# Substitutions in an antibody Fv against a bacterial anti-sigma factor antagonist

Target, a bacterial anti-sigma factor antagonist: MKVTTRQVDGVTILDLSGRITLGEGSVQLRDAVRDLLAKGQKQILLNLGDVNYIDSSGIGELVSAFTTVHNQGGDLKLLNLTKKVHDLLQITKLYTVFDIKDDEASAIASFAR

Starting Fv: VH: QVQLQESGPGLVKPSETLSLTCTVSGFSLRDYDLHWVRQAPGKGLEWLGVIDYDGGTYYNTPFTSRLTISVDTSKNQFSLKLSSVTAADTAVYYCAREEQLPLEHWGQGTLVTVSS VL: EIVLTQSPDFQSVTPKEKVTITCRASQSVFNLVHWYQQKPDQSPKLLIKHTDLLASGIPSRFSGSGSGTDFTLTINSLEAEDAATYYCQQNFFSSYTFGQGTKLEIK

Binder residues carry H: (heavy chain) or L: (light chain), and target residues have no prefix. Numbering is sequential along each chain.

The site includes a loop running from Arg19 to Glu24, the stretch from Tyr53 to Asp55, the helix from Ser56 to Ser64, and a largely hydrophobic patch of Leu88, Ile91, Thr92 and Leu94 beside Lys93. All structures and binding effects here are computed predictions, not measurements. Each mutant is built on and compared with the incumbent, the best design so far.

## L:Phe30Val

L:Phe30Val, in CDR-L1, is predicted to render the binder far less potent than the starting design. The phenylalanine rests against Val63 and Leu94, whereas the mutant yields no reliable pose. Valine is probably too short to reach this hydrophobic pair. The starting design stays.

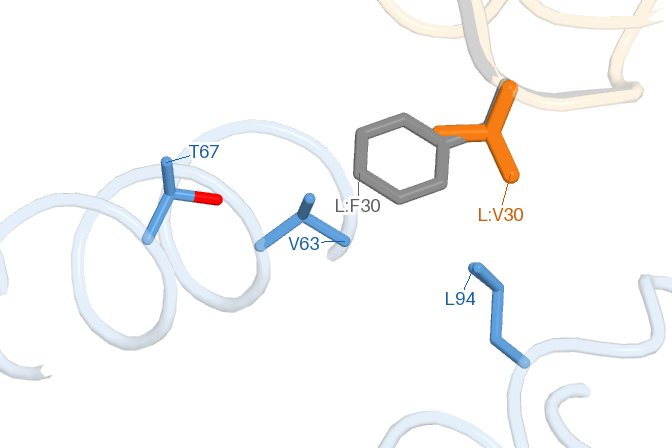
L:Phe30Val laid onto the earlier pose, with the old side chain gray, the new one orange, and target Val63, Thr67 and Leu94 blue. Each close-up shows one of several predicted models, with close polar atoms joined by dashes; some don't hold up in repeat predictions, and the text doesn't count them.

## H:Tyr58Arg

In simulations, the CDR-H2 mutant H:Tyr58Arg is predicted to bind more favorably than the incumbent. Tyrosine lies against Leu22, while arginine only grazes Leu22 and Ser57. Elsewhere, H:Leu101 meets Asp55, and Ser56 trades contact with L:Tyr96 for a hydrogen bond to L:Ser94. The arginine's own contacts do not explain the gain. The substitution is carried forward.

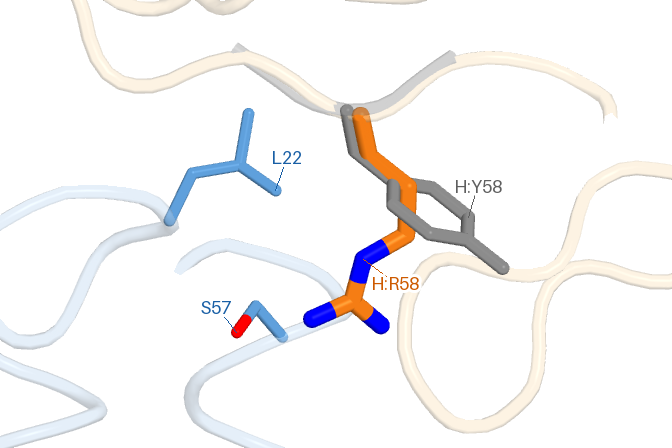
H:Tyr58Arg near Leu22 and Ser57, with the old binder laid onto the new pose.

## L:Phe93Arg

L:Phe93Arg, in CDR-L3, is predicted to leave the Fv less able to bind. The ring covers Gly60 and Glu61, whereas arginine hydrogen-bonds to Ser64, and the trade at Ser56 reverses. Glycine leaves a flat spot on a helix, which plausibly suits an aromatic face better than a flexible, charged chain. Phenylalanine stays.

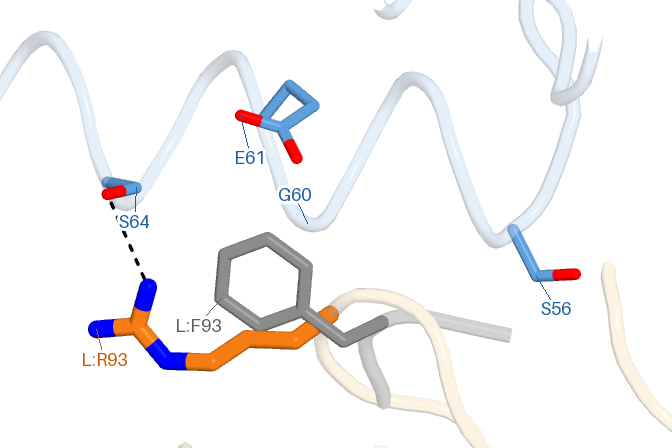
L:Phe93Arg with Ser56, Gly60, Glu61 and Ser64.

## L:Asp52Asn

The affinity of the CDR-L2 mutant L:Asp52Asn is estimated to be lower than the incumbent's. A salt bridge to Lys93 fades to a marginal contact, and L:His50 loses its backbone hydrogen bond to that lysine. Since asparagine is nearly the same size, the charge is probably what matters. Aspartate is retained.

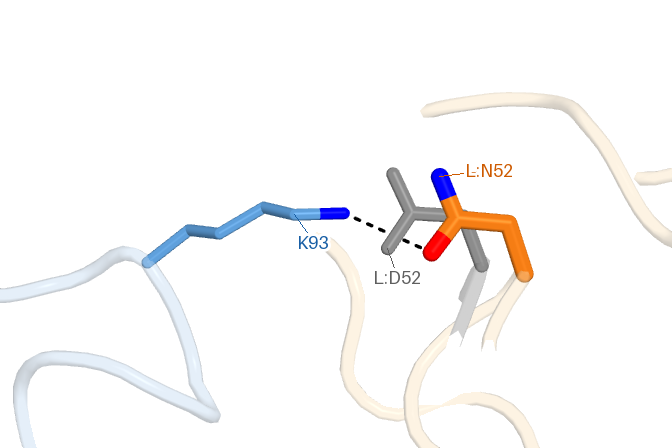
L:Asp52Asn beside Lys93.

## H:Tyr53Ile

Computed against the incumbent, H:Tyr53Ile in CDR-H2 is positive for binding. Isoleucine keeps the contact with Arg19 and adds the target's Tyr53, which also gains a hydrogen bond to H:Asp33. H:Asp54 reaches Gly23 and takes over the Thr21 hydrogen bond from H:Asp52, while H:Leu101 leaves Asp55. The smaller, branched side chain may let the loop settle more snugly. This mutant becomes the incumbent.

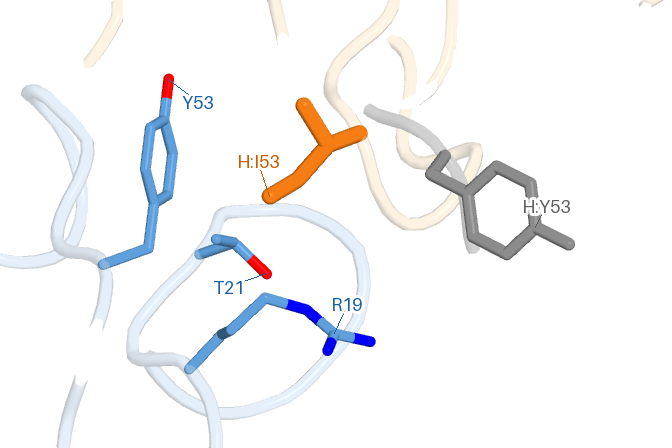
H:Tyr53Ile with target Arg19, Thr21 and Tyr53.

## H:Gln100His

Modelling suggests that H:Gln100His, in CDR-H3, may render the binder less potent. Both side chains merely brush Leu88 and Ile91, so local contacts offer little explanation, although L:His50 loses its backbone hydrogen bond to Lys93. Glutamine stays.

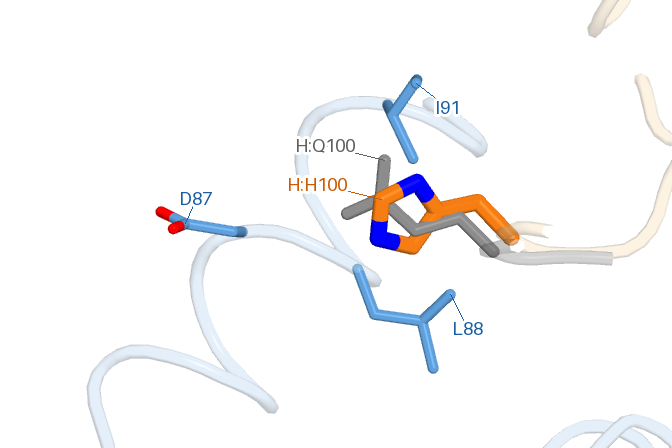
H:Gln100His near Asp87, Leu88 and Ile91.

## H:Asp54Phe

In simulations, the CDR-H2 mutant H:Asp54Phe is predicted to bind less favorably than the incumbent. Aspartate forms a salt bridge with Arg19, hydrogen-bonds to Thr21 and contacts Gly23 and the like-charged Glu24. Phenylalanine leans on Arg19 and target Tyr53 without those polar bonds, and H:Asp52 loses its hold on Leu22 and Gly23. Packing appears unable to replace this network, and the mutant is dropped.

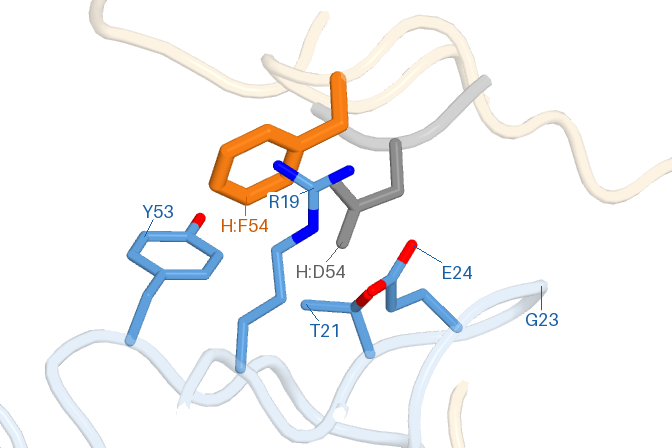
H:Asp54Phe with target Arg19, Thr21, Gly23, Glu24 and Tyr53.

## H:Leu101Phe

H:Leu101Phe, in CDR-H3, is expected to leave the Fv better able to bind. Leucine contacts only Ser56, while phenylalanine also reaches Asp55, Ile59, Leu88 and Thr92. A hydrogen bond to Ser56 passes from L:Ser94 to L:Asn91. The ring bridges two target helices, though the gain could equally come from rearrangement around Ser56. The substitution is carried forward.

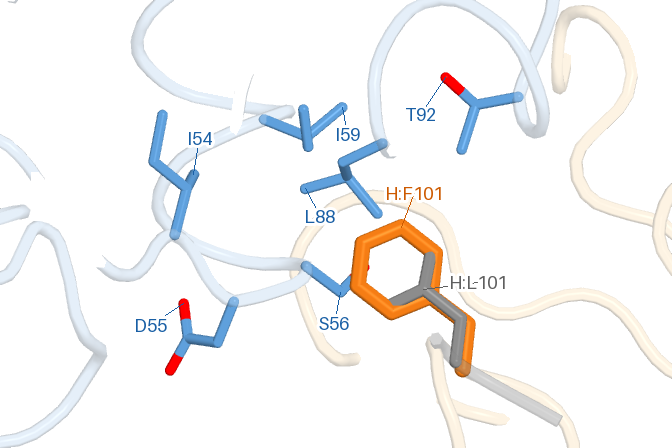
H:Leu101Phe among Ile54, Asp55, Ser56, Ile59, Leu88 and Thr92.

## H:Gly56Asp

The affinity of the CDR-H2 mutant H:Gly56Asp is estimated to fall below the incumbent's. Either residue only skims Leu22 and Gly23. However, H:Asp52 loses its Leu22 packing and its bond to the Gly23 backbone, and H:Asp54 leaves Gly23. Another carboxylate, or the loss of glycine's flexibility, may unsettle this acidic loop. Glycine stays.

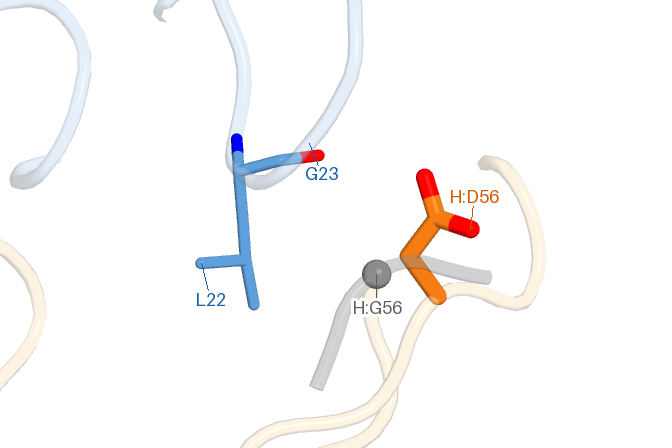
H:Gly56Asp near Leu22 and Gly23.

## H:Asp54His

Computed against the incumbent, H:Asp54His is strongly negative for binding. The Arg19 salt bridge and Thr21 hydrogen bond dwindle to faint contacts, and neighbouring H:Asp52 again releases Leu22 and Gly23. Both rings tried at this CDR-H2 position fare poorly, suggesting a need for a compact, negative side chain. Aspartate is retained.

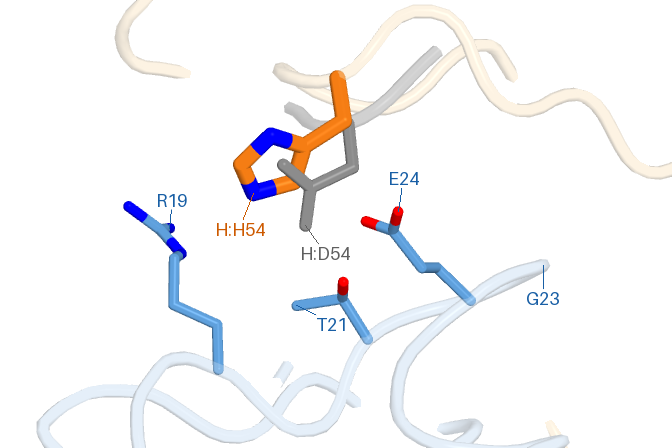
H:Asp54His with Arg19, Thr21, Gly23 and Glu24.

## L:His50Phe

L:His50Phe, in CDR-L2, is expected to leave the binder about equally potent. Phenylalanine keeps Ile91 and adds Thr92, but the backbone bond to Lys93 goes. H:Gln100 and L:Asn31 gain hydrogen bonds to the target backbone, while other contacts lapse, including that of H:Asp33 with target Tyr53. Gains and losses seem to cancel, and the incumbent stands.

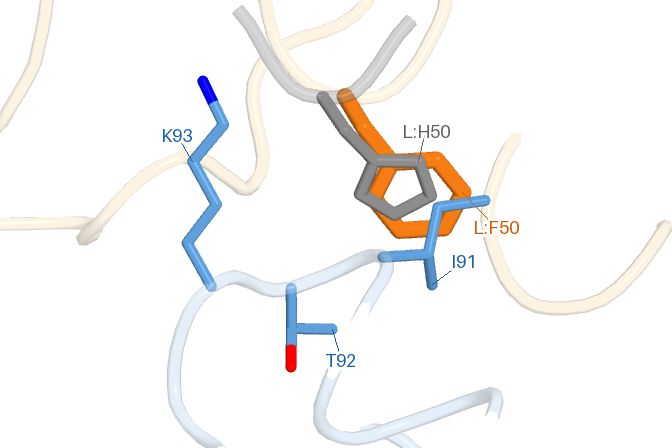
L:His50Phe with Ile91, Thr92 and Lys93.

## H:Phe101Asn

In simulations, the CDR-H3 mutant H:Phe101Asn is predicted to bind about as favorably as the incumbent. The ring's broad packing shrinks to light contact with Ser56 and Ile59, while L:Phe93 gains a backbone-to-backbone hydrogen bond with Ser56. That bond may compensate, but the result cautions against crediting phenylalanine's advantage over leucine to bulk alone. Phenylalanine stays.

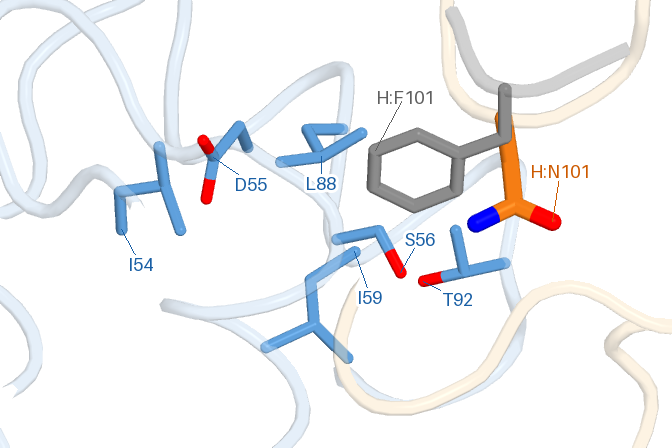
H:Phe101Asn among Ile54, Asp55, Ser56, Ile59, Leu88 and Thr92.

## L:Asn91Leu

L:Asn91Leu, in CDR-L3, is predicted to leave the Fv less able to bind. Asparagine hydrogen-bonds to Ser56 through both backbone and side chain, whereas leucine scarcely reaches it. The bonds from H:Asp33 to target Tyr53 and from L:His50 to Lys93 also disappear. The serine probably prefers a polar partner here, and asparagine is retained.

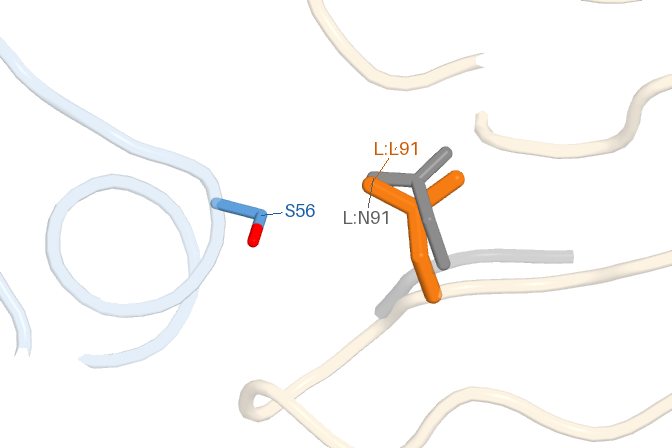
L:Asn91Leu beside Ser56.

## L:Phe92Gln

The estimated affinity of the CDR-L3 mutant L:Phe92Gln is lower than the incumbent's. Phenylalanine sits over Gly60, while glutamine only grazes Val63. A Ser56 hydrogen bond shifts from L:Asn91 to L:Ser94, and H:Asp33 loses target Tyr53. As with L:Phe93, this helix face seems to favor a flat, nonpolar cover. The mutant is dropped.

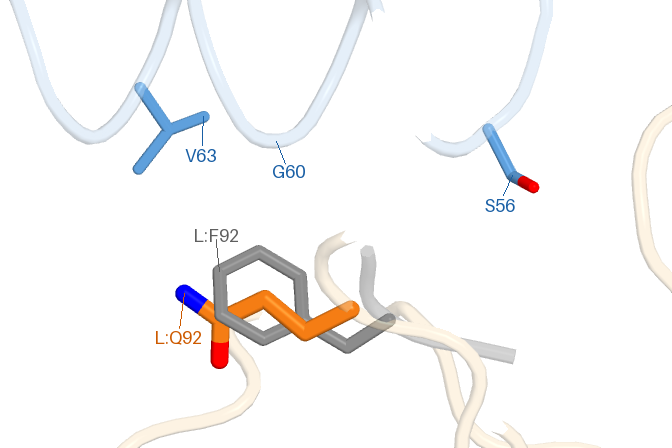
L:Phe92Gln with Ser56, Gly60 and Val63.

## H:Asp33Arg

Computed against the incumbent, H:Asp33Arg in CDR-H1 is roughly flat for binding. Aspartate hydrogen-bonds to target Tyr53 but lies near the like-charged Asp55. Arginine instead forms a salt bridge with Asp55 and bonds to Ser56. L:Phe93 and L:Ser94 gain hydrogen bonds as L:Asn91 loses one. Lost bonds and the cost of desolvating arginine may offset the better charge pairing. The incumbent stands.

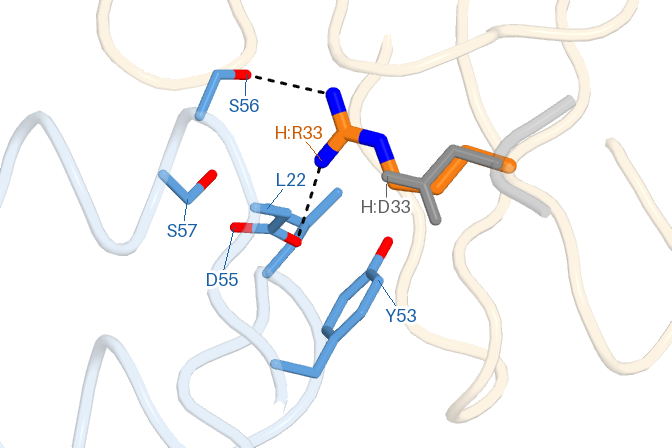
H:Asp33Arg with target Leu22, Tyr53, Asp55, Ser56 and Ser57.

## H:Asp52Tyr

Modelling suggests that H:Asp52Tyr, in CDR-H2, may render the binder far less potent. Aspartate hydrogen-bonds to the backbone of Leu22 and Gly23. Tyrosine rests against Leu22 and Asp55 without those bonds, and H:Asp54 loses its Arg19 salt bridge. The bulky ring probably pushes the two loops out of register, outweighing any relief of repulsion from Asp55. Aspartate stays.

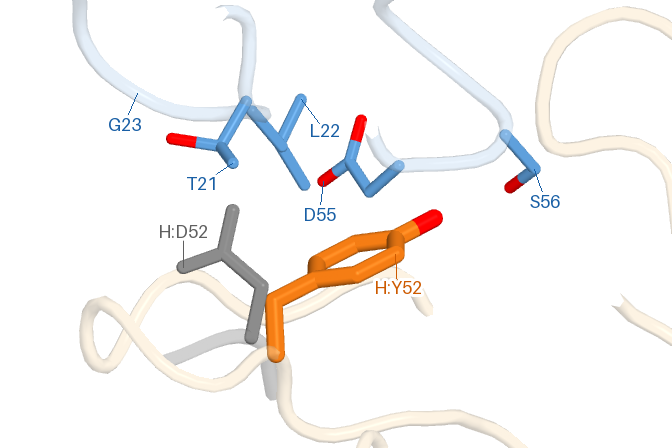
H:Asp52Tyr with Thr21, Leu22, Gly23, Asp55 and Ser56.

## The resulting design

The best design carries H:Tyr53Ile, H:Tyr58Arg and H:Leu101Phe. It is predicted to bind far better than the starting Fv, and its interface is modelled with confidence.

Final Fv: VH: QVQLQESGPGLVKPSETLSLTCTVSGFSLRDYDLHWVRQAPGKGLEWLGVIDIDGGTRYNTPFTSRLTISVDTSKNQFSLKLSSVTAADTAVYYCAREEQFPLEHWGQGTLVTVSS VL: EIVLTQSPDFQSVTPKEKVTITCRASQSVFNLVHWYQQKPDQSPKLLIKHTDLLASGIPSRFSGSGSGTDFTLTINSLEAEDAATYYCQQNFFSSYTFGQGTKLEIK

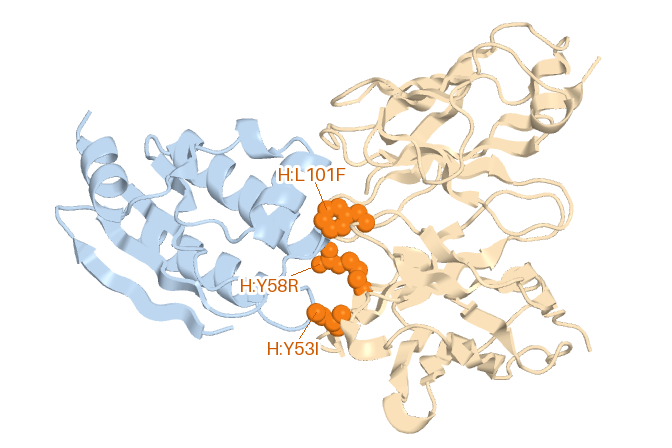
The whole final complex, with the target pale blue, the binder pale orange, and side chains that differ from the start as orange spheres.

## What this target wants

At the loop from Arg19 to Glu24, the predictions favor small, acidic partners: H:Asp52 for the target backbone and H:Asp54 for Arg19 and Thr21. Around them, they prefer isoleucine to tyrosine at H:53, arginine to tyrosine at H:58, and glycine to aspartate at H:56.

On the light chain, they favor aromatic rings at L:30, L:92 and L:93 to cover Gly60, Val63 and Leu94, a negative charge at L:52 for Lys93, and a polar side chain at L:91 for Ser56.

Phenylalanine is predicted to beat leucine at H:101, although asparagine does about as well as phenylalanine. H:33 tolerates arginine and L:50 tolerates phenylalanine, so new contacts need not mean better predicted binding.

The predictions argue against rings at H:52 or H:54 and valine at L:30 above all. They also disfavor neutralizing L:52, replacing the CDR-L3 rings with polar side chains, leucine at L:91 and histidine at H:100.